# Nanobody variants against a Chromatiaceae sulfurtransferase

The target was a sulfurtransferase from Chromatiaceae: MFTTTTELAGRTLEFNKAGYLVSFDDWDREIAQALASQEGLALTERHWKVIEFLRAYYRIHEIPPSPRVIIQAIGQELSVYGPYTRKHLEALFLNGGCKQACRIAGLPRAYCQFC

The starting nanobody, numbered sequentially along its chain, was: EVQLVESGGGLVQPGRSLTLSCAASGFDVSTSWMGWYRQAPGKQRELVAAILWGYTMAADSVKGRFTISRDNAKNSIYLQMNSLRPEDTALYYCAKSDLRRYGSRGRGEYDYWGQGTQVTVSS

Backbone model:
């Protein structure tokens, strides 16, 4: 067992060596904000929509949605200035893209390895 | 206060159709993870269909027959059930999930549930 116990948002949580939350159900919005802050990312409404979609999709399918699936499902809700693209989605999570999104969304490392 | 009120259940013959409705209040269905669940006697509650923003799905057992939809102006979701079979007999629940506060598995839910509407399919 290679995990680290960390206090985050007033809670004691277990993370693996790569920084992924061990228990999917220990996550909430405060944990997500704390993780994002540690990486210097200010979460906007667009970030939250992606994070919430990732968690909802995982609860149903237990596999990651492709960027195409994400854009098809929530691209309209992400748009401000025209059609939302894969490049726009990649730009939301500047430090590692998909892997950063997964860590902040509290998804298992095994799931996020297929990004 | 979050409230979910299901309606549209009833007794129908196999092969017929029903539309279930769920009127929501206290929150916006347009931005919430919503689902239809069902529970047959002696069985565990199972997800039938879900909707979140532009994403929809139906369980394999009802795929092609059941369709979930949303009407934002009425703050409601629907389940169109076609080609009904006796095994679809169940109490159908509308549910709202709180994706931001879902912290403990198996302790009950941070989800909100309606009272359920009975669907009975028999010849």

All structures and binding effects here were computed, and none was checked by experiment.

## CDR3 position 100 and the CDR2 aromatics

The first design, R100Y in CDR3, was predicted to be tolerated, ranking about level with the start. Arginine had made a backbone hydrogen bond with target R29, but also placed two positive charges close together. Tyrosine lost both features, reached target W48 and hydrogen-bonded to target E52. These effects may have cancelled, and the change was not kept.

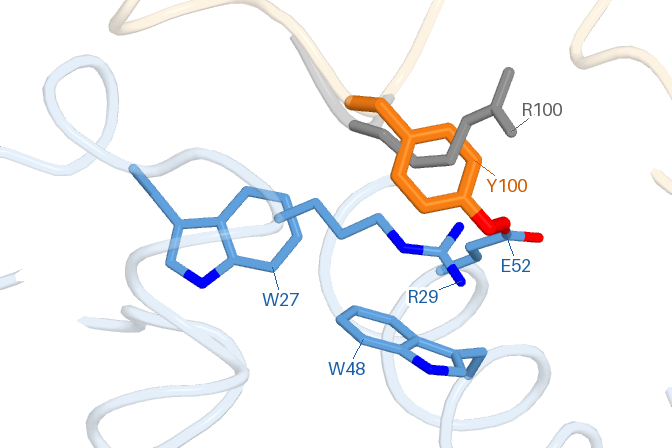
R100Y, with the old side chain gray, the new one orange, and target W27, R29, W48 and E52 blue. Each close-up shows one of several predicted models, with close polar atoms joined by dashes; the text goes by what most predictions agree on, which may be fewer bonds.

With Y55L/R100D, predicted affinity fell far below that of the start. In CDR2, Y55 had rested against target F53, Y57 and A73 and hydrogen-bonded to H61. The variant could not be placed reliably, so losing that ring was a plausible cause but inseparable from adding aspartate.

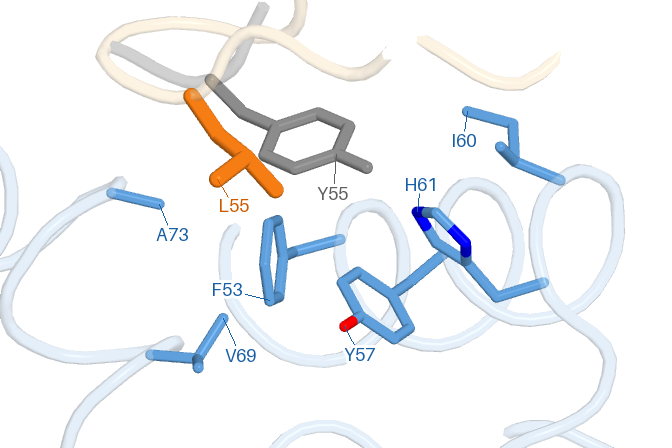
Y55L beside target F53, Y57, I60, H61, V69 and A73.

W53F/R100L was predicted to be advantageous and became the best design so far. The smaller ring at 53 kept target I74 and E77 while giving up K49, E52 and F53. Leucine preserved the backbone bond to target R29 without the like charge, and met target W27 and W48, whose rings probably suited a nonpolar neighbor.

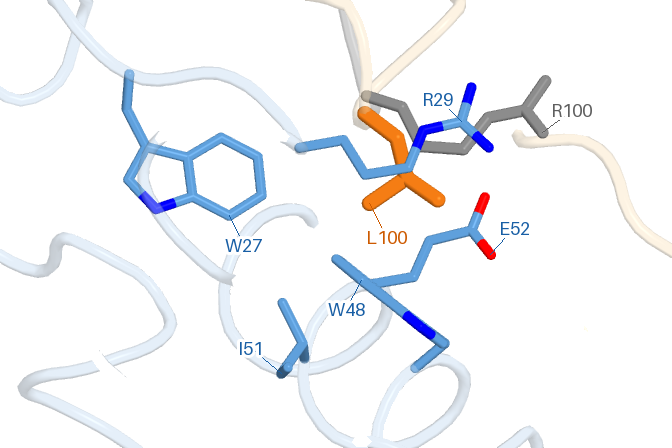
R100L among target W27, R29, W48, I51 and E52.

## Around target I60

Adding W33Y/G54I lowered predicted affinity, and the pair was dropped. In CDR1, tyrosine touched target A56 and I60 where tryptophan had covered R59 and I60. Isoleucine at 54 lay against target A73 but lacked glycine's backbone hydrogen bond to it. Either change could have been responsible.

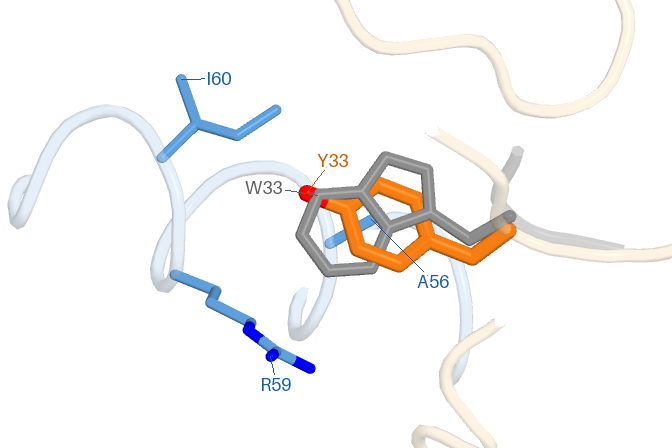
W33Y facing target A56, R59 and I60.

M57Y in CDR2 raised predicted affinity and was carried forward alongside W53F/R100L. Methionine had reached only target I60, whereas tyrosine also met H61. The broad ring probably covered this end of the target helix more fully.

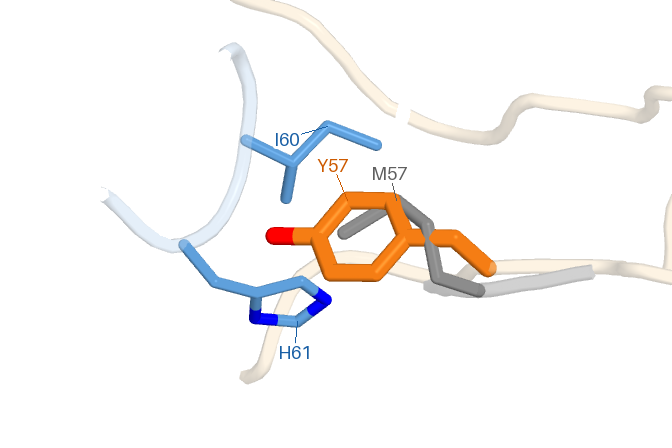
M57Y next to target I60 and H61.

## Along CDR3

L100H was predicted to be damaging relative to the new best design so far. Histidine touched target W27 and R29, but lost leucine's contacts with W48 and E52 and the backbone bond to R29. A flat, polar ring apparently fitted this spot less well.

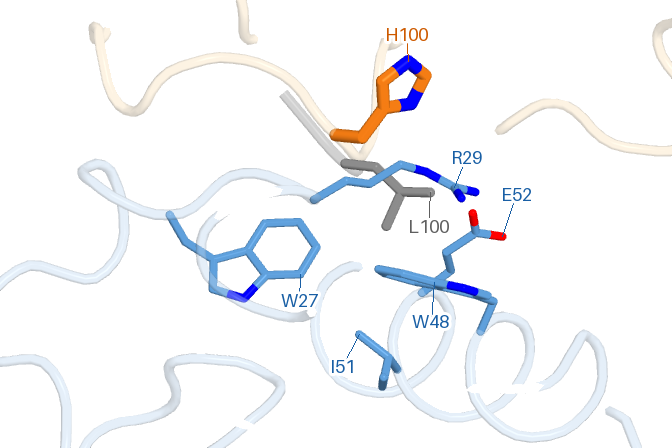
L100H with target W27, R29, W48, I51 and E52.

R105S left predicted affinity about the same and was not adopted. Arginine had only grazed target D25, and serine settled against it. The long, charged side chain seemed to contribute little despite the nearby acid.

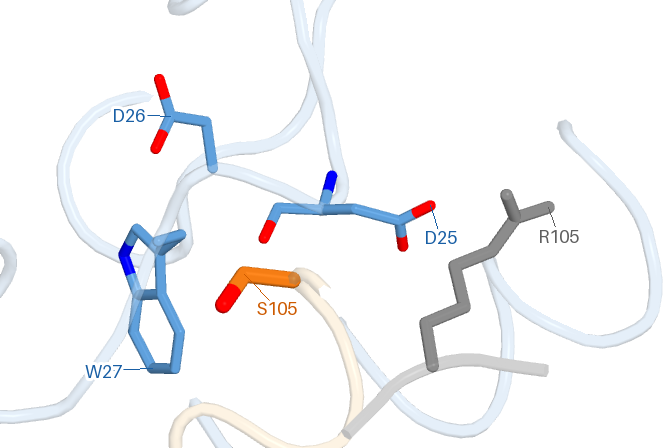
R105S near target D25, D26 and W27, with the old binder superimposed on the new pose.

T31S/L99Q was modelled as tolerated, and was also left behind. CDR1 position 31 stayed at the fringe of target E52. Glutamine kept leucine's contacts with target E52 and A56, but the backbone bonds from 99 to target R55 and from 100 to target R29 disappeared. A new salt bridge between binder R107 and target D25 may have compensated.

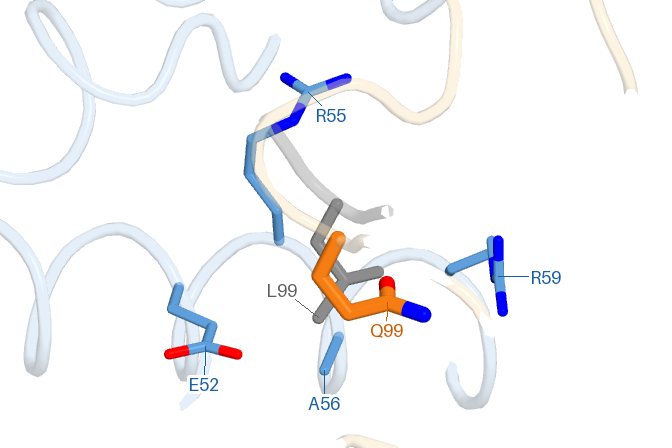
L99Q alongside target E52, R55, A56 and R59.

Y102R made little difference to predicted affinity, so tyrosine stayed. Arginine turned a simple contact with target D28 into a salt bridge, and binder W33 gained target R59. However, the arginine also approached positively charged target R11, which may have offset the attraction.

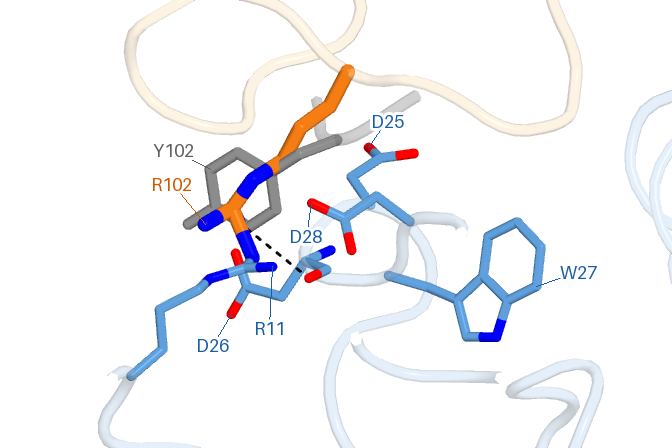
Y102R with target R11, D25, D26, W27 and D28.

## CDR2 and CDR3 against the target helices

Y57R/L100I was predicted to be severely damaging, and no dependable bound structure emerged. It replaced the ring lying on target I60 and H61 with a charged chain, and moved the branch point of the side chain beside target W27 and W48. Either could have spoiled the fit, since even leucine and isoleucine differ in shape.

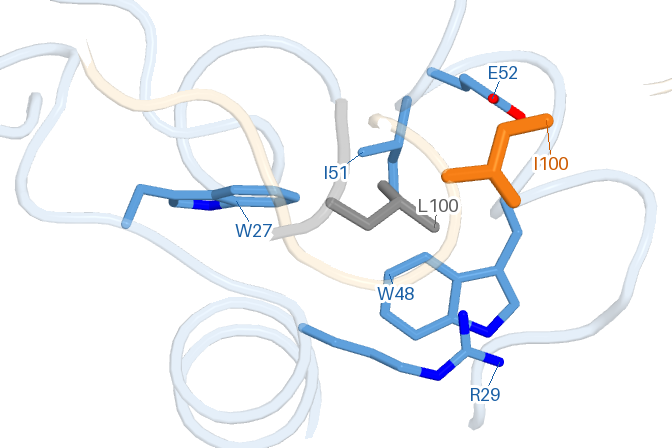
L100I overlaid on the earlier design's pose, with target W27, R29, W48, I51 and E52.

Predicted affinity also fell steeply with F53I/Y57I. In the best design so far, binder F53 lay against target K49, I74 and E77, and binder Y57 against target I60 and H61. The shorter isoleucines perhaps could not span these surfaces, though the model was too uncertain to show their contacts.

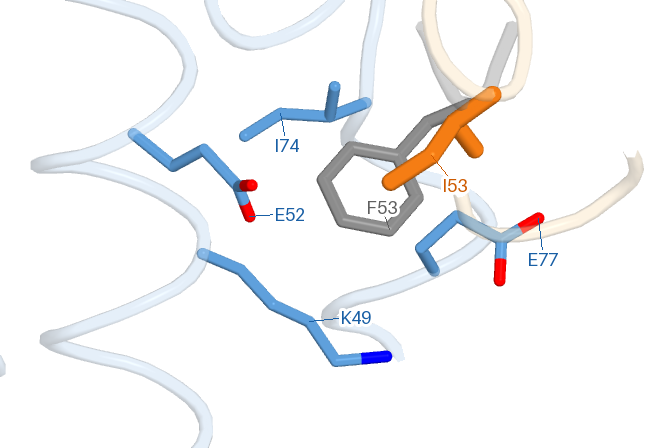
F53I beside target K49, E52, I74 and E77.

F53D/R105M brought another large predicted loss, with no trustworthy placement. Position 105 had hardly engaged target D25 and had already accepted serine, so aspartate was the likelier cause. It would have put a negative charge where the ring had met nonpolar I74 and acidic E77 on the target.

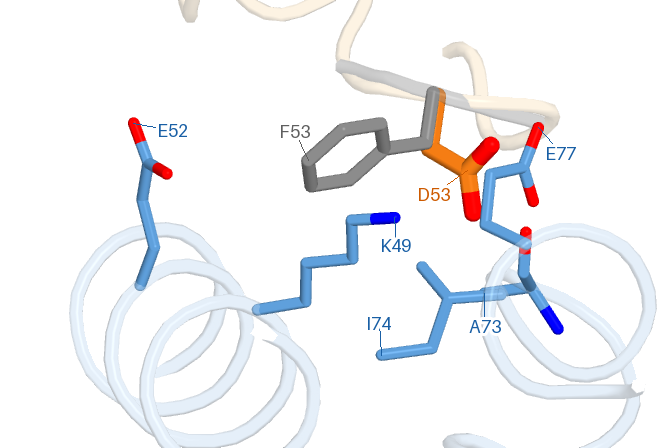
F53D overlaid on the earlier design's pose, with target K49, E52, A73, I74 and E77.

L52T/S97Q was predicted to be damaging. Leucine had leaned on target E52 and F53, whereas threonine found no consistent partner. In CDR3, serine's hydrogen bond to target R59 gave way to a glancing touch from glutamine. Binder W33 picked up target F53, apparently too little to make up the difference.

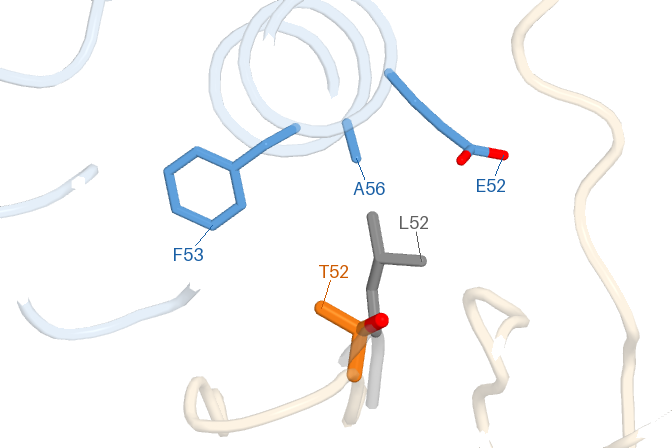
L52T facing target E52, F53 and A56.

Y55F/R105S was tolerated in the predictions, without displacing the best design so far. Phenylalanine kept target F53 and Y57, exchanged A73 for I60 and lost the hydrogen bond to H61. Serine 105 made no lasting contact, and the salt bridge from binder D111 to target R59 vanished. The hydroxyl at 55 thus looked dispensable.

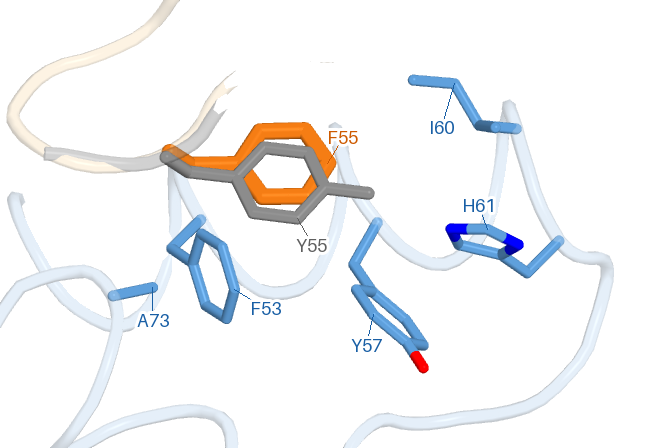
Y55F among target F53, Y57, I60, H61 and A73.

With Y55Q alone, predicted affinity fell sharply and the binding arrangement became uncertain. Glutamine can form hydrogen bonds but offers no ring to target F53 and Y57. Together with the phenylalanine result, this suggested that aromatic packing was the main job of position 55.

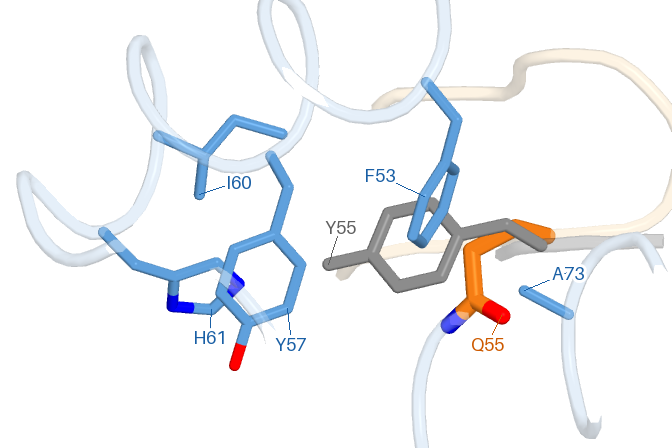
Y55Q among target F53, Y57, I60, H61 and A73.

Y57I/G106L was computed to be strongly damaging and gave no reliable complex. Binder Y57 had covered target I60 and H61, and its removal again accompanied a large loss. G106 had no regular target partner, but glycine can permit turns that leucine resists, so that change could also have mattered.

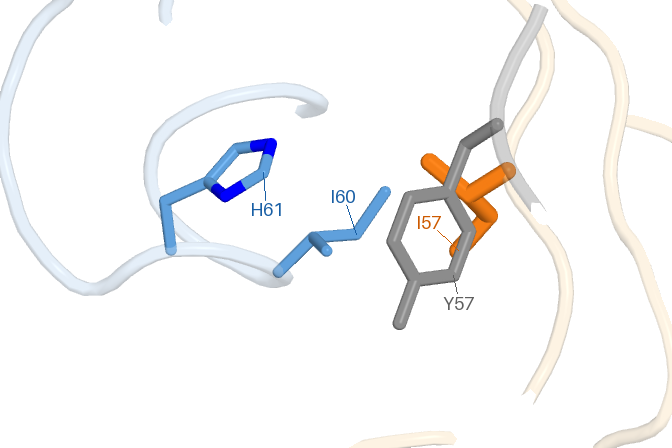
Y57I next to target I60 and H61.

F53W, restoring the starting residue, left predicted affinity essentially unchanged, and phenylalanine stayed. Tryptophan retained target K49, I74 and E77 and added E52, which binder L52 lost. Since either ring served, the earlier gain from W53F/R100L probably came mostly from leucine.

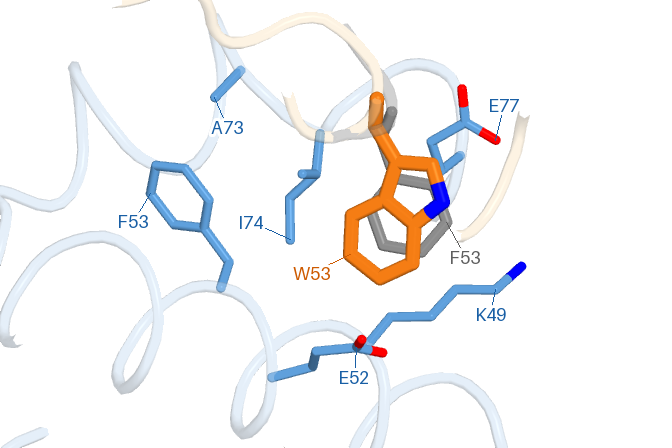
F53W with target K49, E52, F53, A73, I74 and E77.

G54R was predicted to be tolerated but was not retained. Unlike isoleucine earlier, arginine preserved the backbone bond to target A73, so glycine was not required for it. The side chain also touched A73 and hydrogen-bonded to target Q76. The contacts did not explain why this brought no gain.

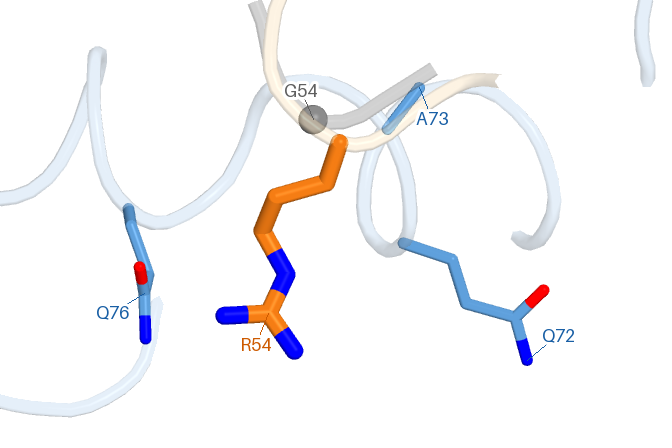
G54R beside target Q72, A73 and Q76.

## CDR1 position 33 and CDR3 position 102

W33F/Y102S raised predicted affinity, and both changes were kept. Phenylalanine held the same target residues as tryptophan, A56 and I60, while serine gave up target D28 and only brushed R29. Nearby, binder L99 traded target E52 for R55, L100 gained target I51, and R101 gained target D25. Smaller side chains may have let CDR3 settle closer, but neither change was tested alone.

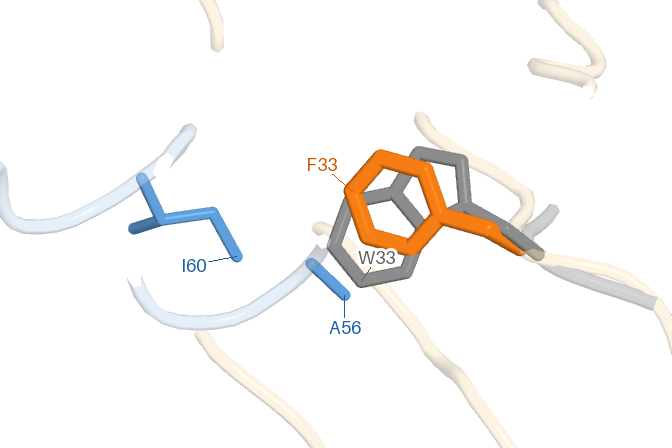
W33F facing target A56 and I60.

## What the target wants from a binder

The best design overall carried W33F/W53F/M57Y/R100L/Y102S and was predicted to be far better than the start: EVQLVESGGGLVQPGRSLTLSCAASGFDVSTSFMGWYRQAPGKQRELVAAILFGYTYAADSVKGRFTISRDNAKNSIYLQMNSLRPEDTALYYCAKSDLLRSGSRGRGEYDYWGQGTQVTVSS

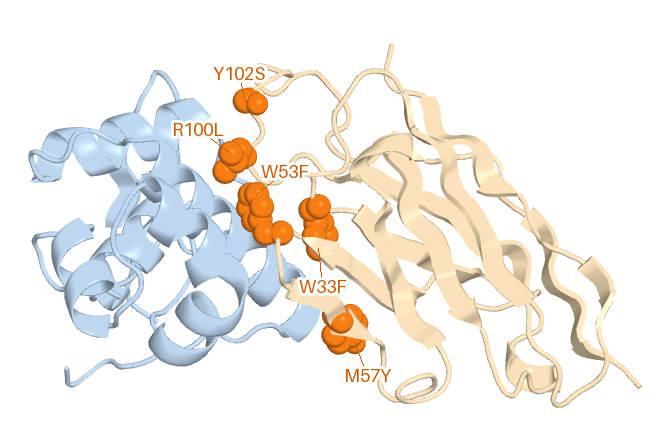
The final complex, with the target pale blue, the binder pale orange and side chains differing from the start as orange spheres.

The predictions favored an aromatic CDR2: phenylalanine or tryptophan at 53 against target I74 and E77, tyrosine or phenylalanine at 55 against target F53 and Y57, and tyrosine at 57 across target I60 and H61. Binder L52, F33 and the backbone bond from 54 to target A73 accompanied these rings.

In CDR3, they favored leucine at 100, among target W27, W48 and I51, with its backbone bonded to R29. Polar contacts completed the final model: binder S97, D111 and framework Y37 engaged target R59, and binder R101 formed a salt bridge with target D25. Positions 102 and 105 were more permissive.

The predictions argued chiefly against nonaromatic replacements for the CDR2 rings, although only at 55 did a single change isolate a large loss. They also disfavored histidine at 100 and the pairs L52T/S97Q and W33Y/G54I. Extra polar contacts from arginine at 54 or 102 brought no expected benefit.